Student: What kind of surface does this nanobody cover on its target, the RNA polymerase sigma-70 factor from Cytophagales?

The target sequence, which may be a single domain, is: MKPIDDNALYEKVKNGDLAAYEQIFKFHYPGISRYAASIVRDLTIGEEIAQEVLMYIWEKRHQINLNTSLKAYIYSSVKNKCINYIKLELPKLQSTTDLEQISSFTSSGMTTDDTELLKKKIQYAIDQLPEKCRNIFVLSRYGGLTYAEIAEDLEISVKTVENQMSIALKKLKESLSEELKEYRIK

The starting nanobody is: EVQLVESGGGVVQPGRSLRLSCAASGFTFSDYLMHWVRQAPGKGLEWIGNIWLSFLTKYNPSLKSLVTISRDDSTNTLYLQMNSLRAEDTAIYYCARSPLRHFHQPYNFDLFDYWGKGTLVTVSS

The two are predicted to dock like this:
């Protein structure tokens, strides 16, 4: 794909130029849909998030003040939508794979009722995390992003990502300590 | 002063094709999702699909192979091309619009803020 001048095209978009908007859409959509899909682990949902972000750029064209590049704005918006999706859909994720990533192991003796109760308690504990460490935790554990990728995308140091993950894991361990002892998870 | 006016309905034989039109006025066409919805006799509303701009379409999976939605921004006109029509395609066909922020809720008709009066398609021998 040939490079485009995002800022020059976006100035035209602010004046209602549909052809300029189509160029922005076609250039960015493949990359951000794959990026979103890797975070939410679902190609269809990733495509929907990418579409929502690009549609909002048109809808809000008179209100958006770009203090950074359009590309940075788009990727930040995709991350926020991915986080919102993961937060809202965590109780509906019935796959044990995501919970096994959080807990690192599942007892072979666990019953279905115990699994569902554990999922609800884990979701509640995640929802109680401070926003910054929650967002980083979700991007890492559900989105599959490396700490380096999170650091670049959030424009923070890798050390900050590491610290925020440590905070998140400590708070989750404290919130779930009785559940972890019951299932011999330590 | 928002108006949506469907046309192109009528009686058509099974197996034939039909193109419906919806003329839109009173709003900036590019700022809204445009939808086709149908209602067969004695049945509820069935969402057919939507389009934004000329290139972003979604379809009801059960109808995807039978229909094509398009639009012409120079004339503010929305189109529904239907192929290989069957008797069960007999319905009143409506065009409607919704705000862009509702694109992920295409089946929630309460979010469609303006509707056309509909055009009747009868598929009969």
């Amino acid at each position: 794909m040939k490079p485009i001048d995002d800022n020059a095209l976006y100035e035209k978009v602010k004046n209602g130029d549909l052809a300029a908007y189509e160029q922005i859409f076609k250039f960015h959509y493949p990359g951000i849909s794959r990026y979103a899909a890797s975070i939410v682990r679902d190609l269809t949902i990733g495509e929907e998030i990418a579409q929502e972000v690009l549609m909002y750029i048109w809808e809000k064209r008179h209100q958006i003040n770009l203090n950074t590049s359009l590309k940075a704005y788009i990727y930040s918006s995709v991350k926020n939508k991915c986080i919102n999706y993961i937060k809202l859909e965590l109780p509906k994720l019935q796959s044990t794979t995501d919970l096994e990533q959080i807990s690192s192991f599942t007892s072979s003796g666990m019953t279905t009722d115990d699994t569902e109760l554990l999922k609800k308690k884990i979701q509640y504990a995640i929802d109680q995390l401070p926003e910054k460490c929650r967002n980083i935790f979700v991007l890492s554990r559900y989105g599959g992003l490396t700490y380096a990728e999170i650091a670049e995308d959030l424009e923070i140091s890798v050390k900050t990502v590491e610290n925020q993950m440590s905070i998140a894991l400590k708070k989750l361990k404290e919130s779930l300590s009785e559940e972890l002892k019951e299932y011999r998870i330590k | 002063e928002v108006q949506l006016v469907e046309s192109g309905g009528g009686v058509v034989q099974p197996g034939r094709s039909l193109r419906l039109s919806c003329a839109a006025s009173g709003f900036t066409f590019s700022d809204y999702l445009m939808h086709w919805v149908r209602q067969a006799p004695g049945k509820g509303l069935e969402w057919i699909g939507n389009i934004w701009l000329s290139f972003l379409t979604k379809y009801n999976p059960s109808l995807k192979s039978l229909v094509t939605i398009s639009r012409d921004d120079s004339t503010n006109t929305l189109y529904l091309q239907m192929n290989s029509l069957r008797a069960e395609d007999t319905a009143i066909y409506y065009c409607a619009r919704s705000p862009l922020r509702h694109f992920h809720q295409p089946y929630n008709f309460d979010l469609f803020d303006y509707w056309g009066k509909g055009t009747l398609v009868t598929v009969s021998s």

Tutor: It covers a mostly helical patch, where the target's Leu18, Tyr21, Phe25, Met55 and Trp58 lie among polar residues such as Glu22, Gln51, Glu52 and Arg61. Numbering runs sequentially along each chain and follows no antibody scheme. Every structure and binding effect we discuss is a computed prediction, with no measurement behind it.

Student: In the binder's CDR1, Ser30 rests against the target's Leu18. What does S30G do?

Tutor: Predicted binding is about the same, so the starting design remains the incumbent, the best so far and the basis for the next mutation. Gly30 loses the Leu18 contact and makes a backbone hydrogen bond to the target's Trp58. The serine side chain seems to contribute little.

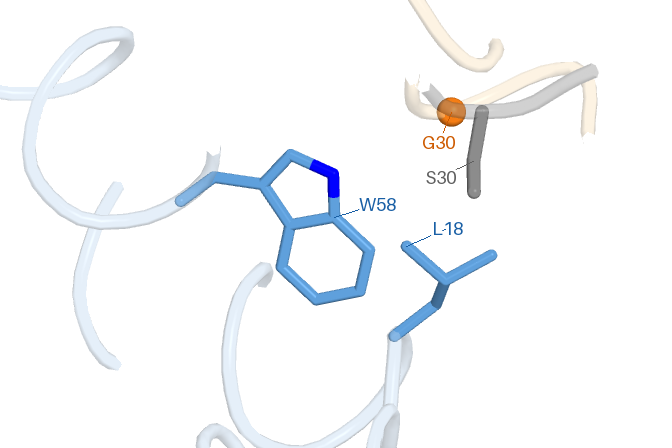
S30G beside the target's Leu18 and Trp58, with the old side chain in gray, the new residue in orange and target residues in blue. Throughout, dashed lines are the polar contacts of just the one model drawn; only those that persist from model to model count as bonds in the text.

Student: The binder's Phe55, in CDR2, lies against the target's Glu22 and Phe25. How does F55L fare?

Tutor: It ranks better and becomes the incumbent. Leu55 keeps those neighbors and also reaches the target's Tyr21. A branched aliphatic side chain may fit among these aromatic residues more easily than another flat ring.

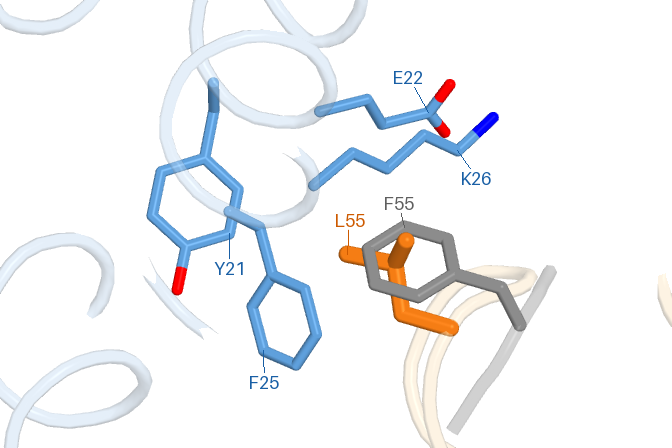
F55L with the target's Tyr21, Glu22, Phe25 and Lys26.

Student: With Leu55 now touching Tyr21, Glu22 and Phe25, what happens in L55K?

Tutor: Predicted binding is far weaker, and leucine stays. Lys55 makes no lasting contact with the target, even though Glu22 offers an opposite charge, and the binder's framework Asp73 ends up near that glutamate, where it may be repelled. Losing the hydrophobic contact is probably the main cost.

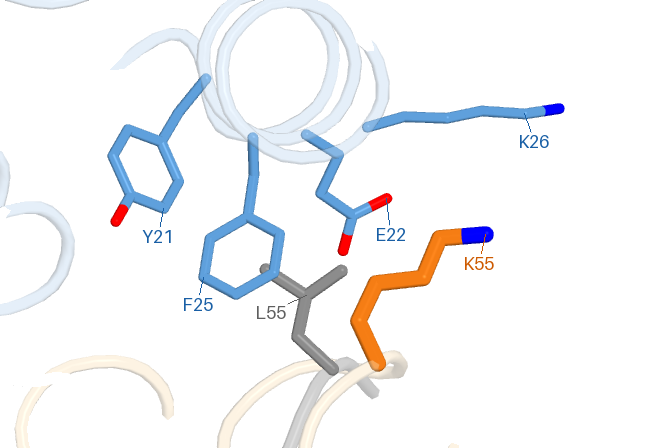
L55K with the target's Tyr21, Glu22, Phe25 and Lys26.

Student: And L55G, at that same leucine against Tyr21, Glu22 and Phe25?

Tutor: That design ranks far worse than the incumbent. Its placement on the target is too uncertain for its contacts to be described. Glycine removes the side chain and makes the loop more flexible, and either could contribute.

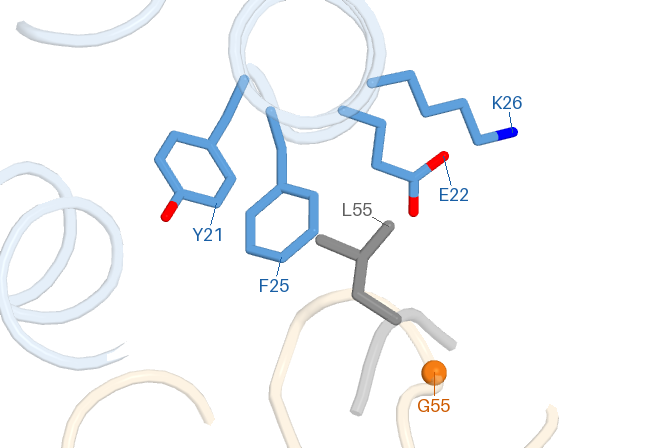
L55G laid onto the incumbent's pose, with the target's Tyr21, Glu22, Phe25 and Lys26.

Student: Over in CDR3, the binder's Phe103 touches the target's Met55. What comes of F103M?

Tutor: The ranking hardly moves, so Phe103 is retained. Met103 also meets Met55, while the binder's Leu100 loses its contact with the target's Glu59. A flexible nonpolar chain apparently serves here about as well as an aromatic ring.

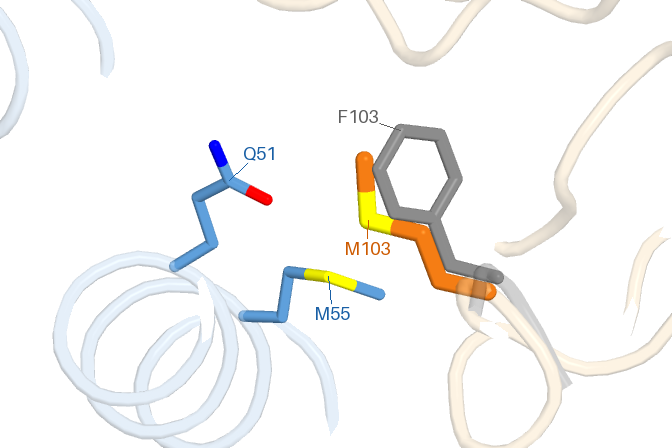
F103M near the target's Gln51 and Met55.

Student: Leu56 in the binder's CDR2 sits against the target's Phe25 and Gln51. How does L56G compare?

Tutor: It is predicted to bind far more weakly, and the incumbent stands. No reliable bound arrangement emerges, so the explanation has to come from the leucine: it probably supplies important nonpolar contact around Phe25, and glycine may loosen the loop as well.

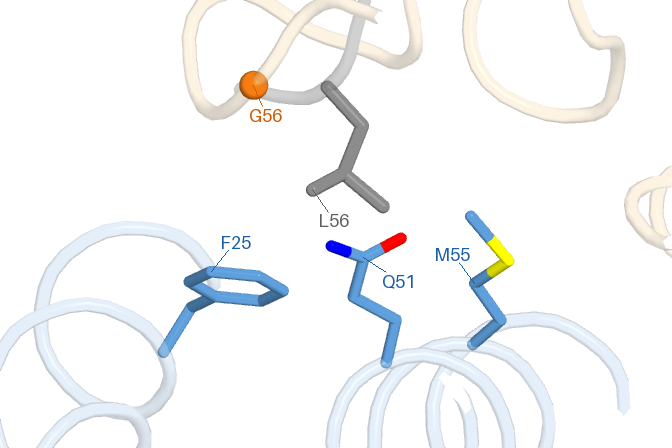
L56G with the target's Phe25, Gln51 and Met55.

Student: In the incumbent, Ser30 touches the target's Leu18 and Trp58, with a backbone hydrogen bond to the latter. What about S30N?

Tutor: There is no appreciable change in predicted binding, and serine stays. Asn30 keeps the hydrogen bond and gives up the other contacts. A bond made through the backbone needs no particular side chain, which may explain the tolerance.

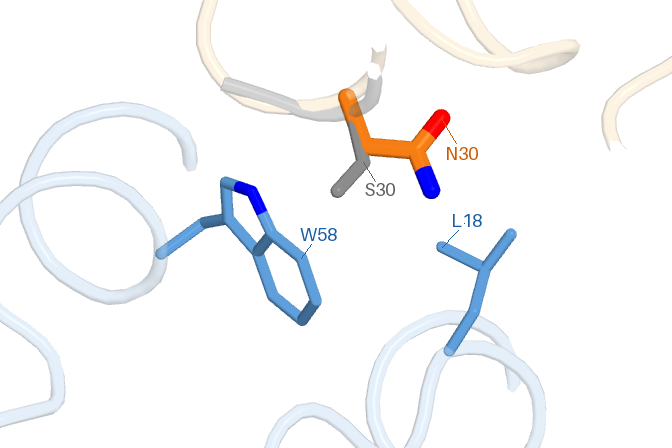
S30N beside the target's Leu18 and Trp58.

Student: The binder's Leu33, in CDR1, only grazes the target's Met55. Where does L33V rank?

Tutor: It ranks better, so the incumbent now carries F55L/L33V. Val33 has no persistent target contact of its own, but the binder's His104 gains a hydrogen bond to the target's Gln51. The smaller residue may let neighboring loops settle differently, though its own contacts do not explain the gain.

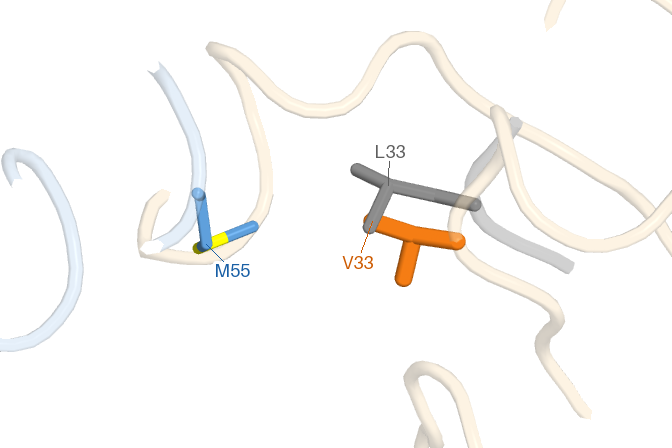
L33V with the target's Met55.

Student: Besides that hydrogen bond, His104 in CDR3 lies along the target's Glu48, Gln51 and Glu52. What is the effect of H104F?

Tutor: Predicted binding is weaker, and histidine is kept. Phe104 touches the same residues and the target's Met55 too, but its side chain cannot make the hydrogen bond. This polar stretch seems to suit a polar ring better than extra hydrophobic contact.

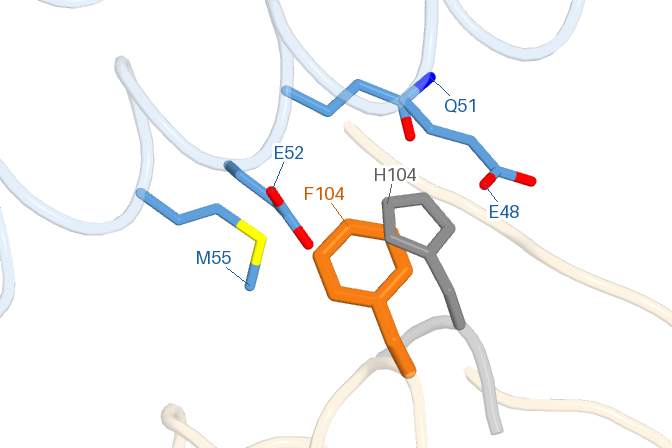
H104F with the target's Glu48, Gln51, Glu52 and Met55.

Student: Returning to the binder's Phe103, against the target's Met55, what does F103V give?

Tutor: It ranks about level with the incumbent and is not carried forward. Val103 still reaches Met55, suggesting that a modest nonpolar group is enough. Next door, the binder's His104 trades its hydrogen bond to the target's Gln51 for one to the backbone of Glu48.

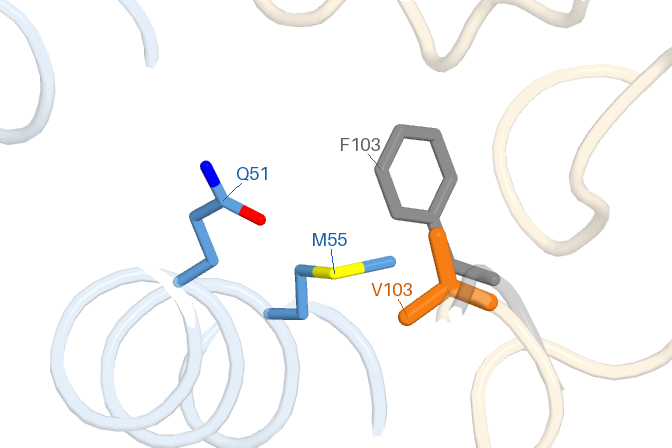
F103V near the target's Gln51 and Met55.

Student: The binder's Asp31, in CDR1, hydrogen bonds to the target's Trp58 and forms a salt bridge with its Arg61. How does D31K do?

Tutor: The design ranks worse, so aspartate remains. Lys31 finds no stable partner, and the binder's His104 also loses its bond to Gln51. The likely cause is the charge reversal, which removes the attraction to Arg61 and may replace it with repulsion.

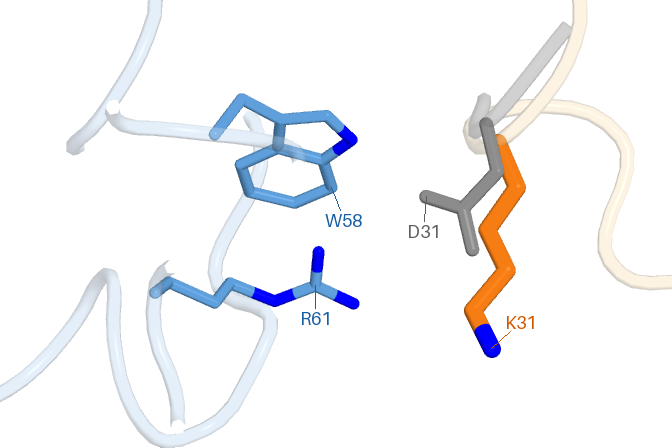
D31K beside the target's Trp58 and Arg61.

Student: The incumbent's Leu56 currently contacts the target's Phe25, Gln51 and Met55. What follows from L56N?

Tutor: Predicted binding becomes far weaker, and the mutation is dropped. Asn56 holds on to Phe25 alone, and the hydrogen bond from the binder's His104 to Gln51 disappears. Asparagine is close to leucine in size, so this position probably needs hydrophobic character as well as bulk.

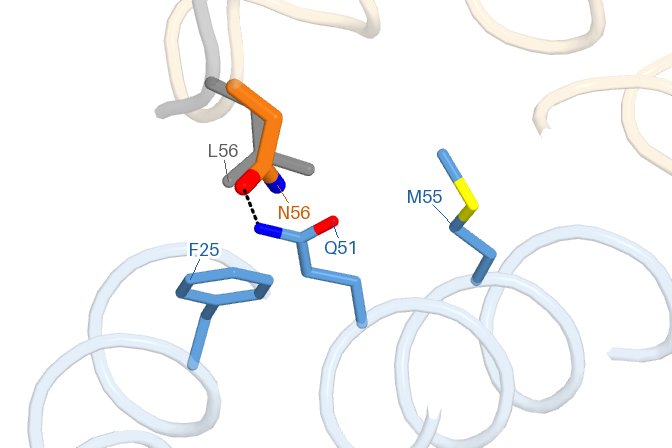
L56N with the target's Phe25, Gln51 and Met55.

Student: What about H104K? The binder's histidine touches the target's Glu48, Gln51 and Glu52 and hydrogen bonds to Gln51.

Tutor: This one is predicted to bind more weakly, leaving the incumbent in place. Lys104 contacts both glutamates and forms a salt bridge with Glu52, but it leaves Gln51. A surface salt bridge competes with water and restrains a flexible chain, so it may not repay the loss of the histidine's fit.

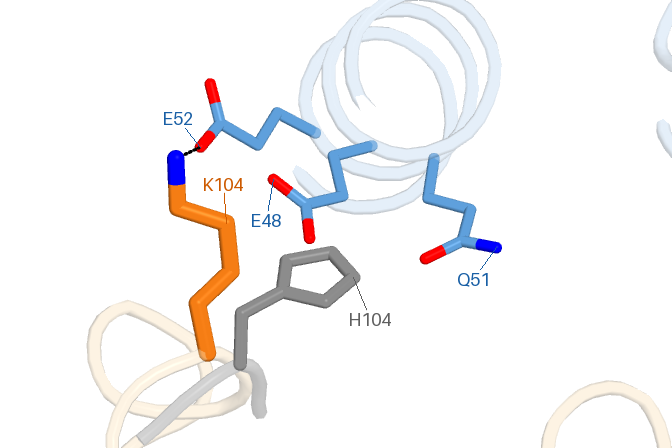
H104K with the target's Glu48, Gln51 and Glu52.

Student: L56T changes the binder's leucine that meets the target's Phe25, Gln51 and Met55. How does it rank?

Tutor: Worse, though the drop is smaller than with glycine or asparagine, and Leu56 stays. Thr56 hydrogen bonds to Gln51, and the binder's His104 gains a bond to the backbone of the target's Glu48. These additions apparently cannot make up for the lost nonpolar contacts with Phe25 and Met55.

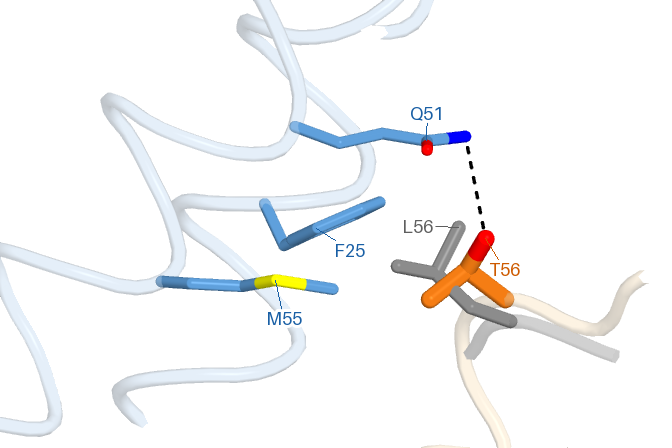
L56T with the target's Phe25, Gln51 and Met55.

Student: The binder's Trp52, in CDR2, nestles against the target's Tyr21, Met55 and Trp58. What happens with W52F?

Tutor: It is predicted to bind more tightly, making F55L/L33V/W52F the incumbent. Phe52 keeps the same partners. Elsewhere the binder's Arg101 gains a salt bridge with the target's Glu59, while the binder's Asp31 loses its hydrogen bond to Trp58. The smaller ring may let the nanobody seat itself a little differently while still covering the hydrophobic patch.

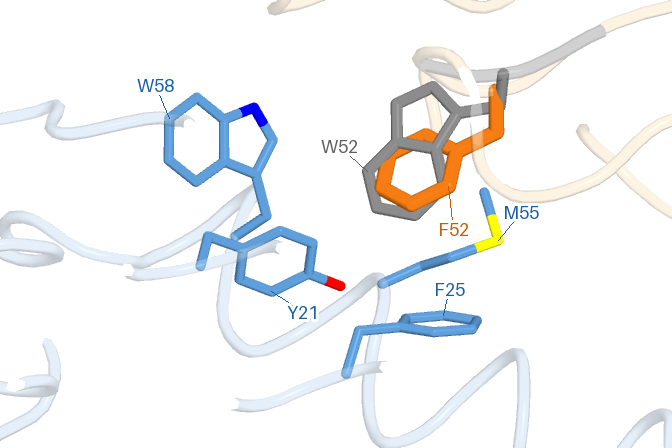
W52F among the target's Tyr21, Phe25, Met55 and Trp58.

Student: The binder's Ser30 now leans on the target's Trp58 and keeps its backbone hydrogen bond there. And S30I?

Tutor: Predicted binding is essentially unchanged, so the incumbent holds. Ile30 makes the same contacts, and the binder's Leu53 now touches Trp58 too. As with glycine and asparagine, the backbone bond survives and the side chain seems to matter little.

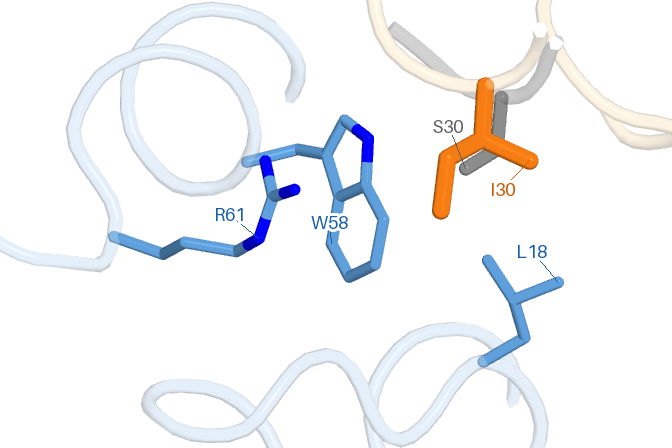
S30I beside the target's Leu18, Trp58 and Arg61.

Student: With Phe52 in the binder, His104 still lies along the target's Glu48, Gln51 and Glu52, bonded to Gln51. What does H104K do in this setting?

Tutor: It ranks worse here too, and histidine stays. Lys104 is left with just a salt bridge to Glu52, and the one between the binder's Arg101 and the target's Glu59 is lost. The repeat suggests that complementary charge alone does not replace what histidine provides.

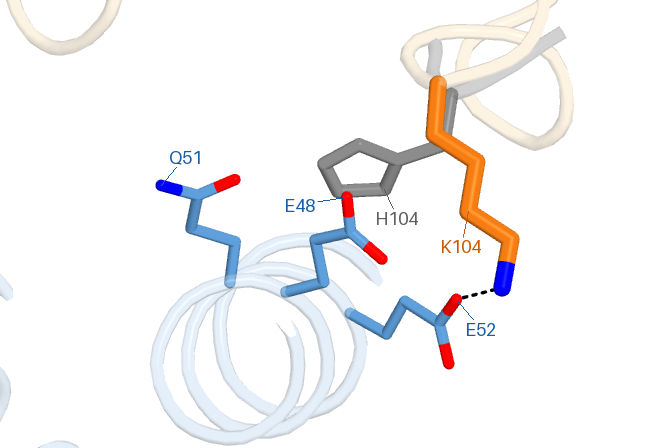
H104K in the Phe52 design, with the target's Glu48, Gln51 and Glu52.

Student: Leu53 in the binder's CDR2 contacts the target's Leu18 and Tyr21. How does L53I turn out?

Tutor: The two designs rank about equally, and leucine is retained. Ile53 keeps Tyr21 and exchanges Leu18 for the target's Phe25. The binder's Asp31 regains its bond to Trp58, but its Leu55 and Leu100 lose touch with the target's Tyr21 and Met55, respectively. The gains and losses plausibly cancel.

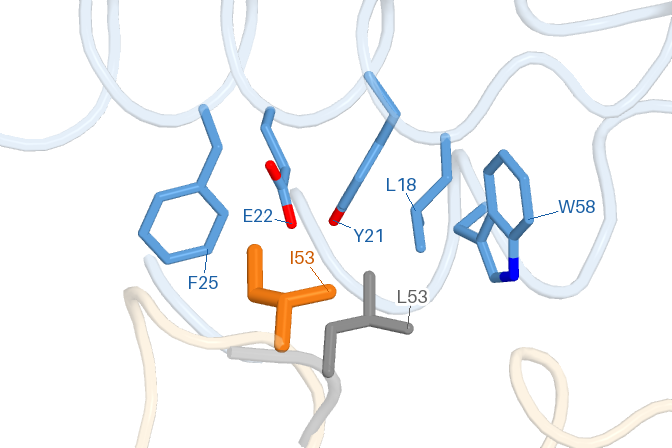
L53I with the target's Leu18, Tyr21, Glu22, Phe25 and Trp58.

Student: Which design is best overall?

Tutor: The one carrying L33V/W52F/F55L. It ranks far better than the start, and its interface is predicted with confidence.

Its sequence is: EVQLVESGGGVVQPGRSLRLSCAASGFTFSDYVMHWVRQAPGKGLEWIGNIFLSLLTKYNPSLKSLVTISRDDSTNTLYLQMNSLRAEDTAIYYCARSPLRHFHQPYNFDLFDYWGKGTLVTVSS

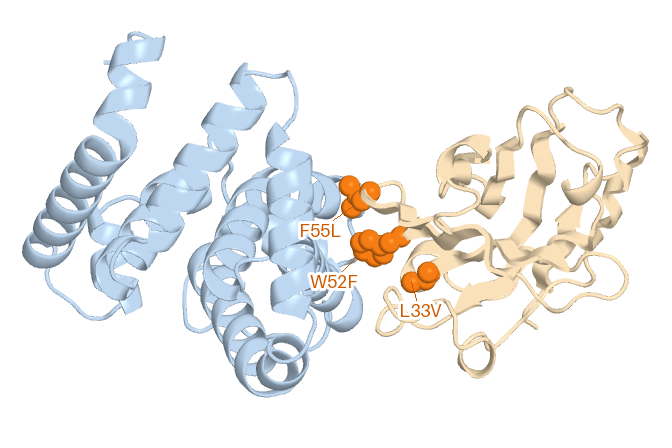
The whole final complex, with the target in pale blue, the binder in pale orange and the side chains changed by L33V/W52F/F55L as orange spheres.

Student: So what does this target want from a binder?

Tutor: The predictions favor a hydrophobic CDR2 over the target's Tyr21, Phe25, Met55 and Trp58. On the binder, that means phenylalanine at 52, leucine or isoleucine at 53, and leucine at both 55 and 56. Fit seems to count for more than bulk, since each retained mutation, including valine at 33, makes a side chain smaller while keeping it nonpolar.

Around that core they favor specific polar partners: the binder's Asp31 for the target's Arg61, and its His104 for the stretch around the target's Gln51. The binder's Arg101 also pairs with the target's Glu59, though no mutation tests it directly. Binder position 30 accepts varied side chains, and 103 accepts the smaller nonpolar ones tried.

The changes to avoid, by these predictions, are glycine or lysine at binder position 55, glycine or small polar residues at 56, a charge reversal at 31, and phenylalanine or lysine at 104.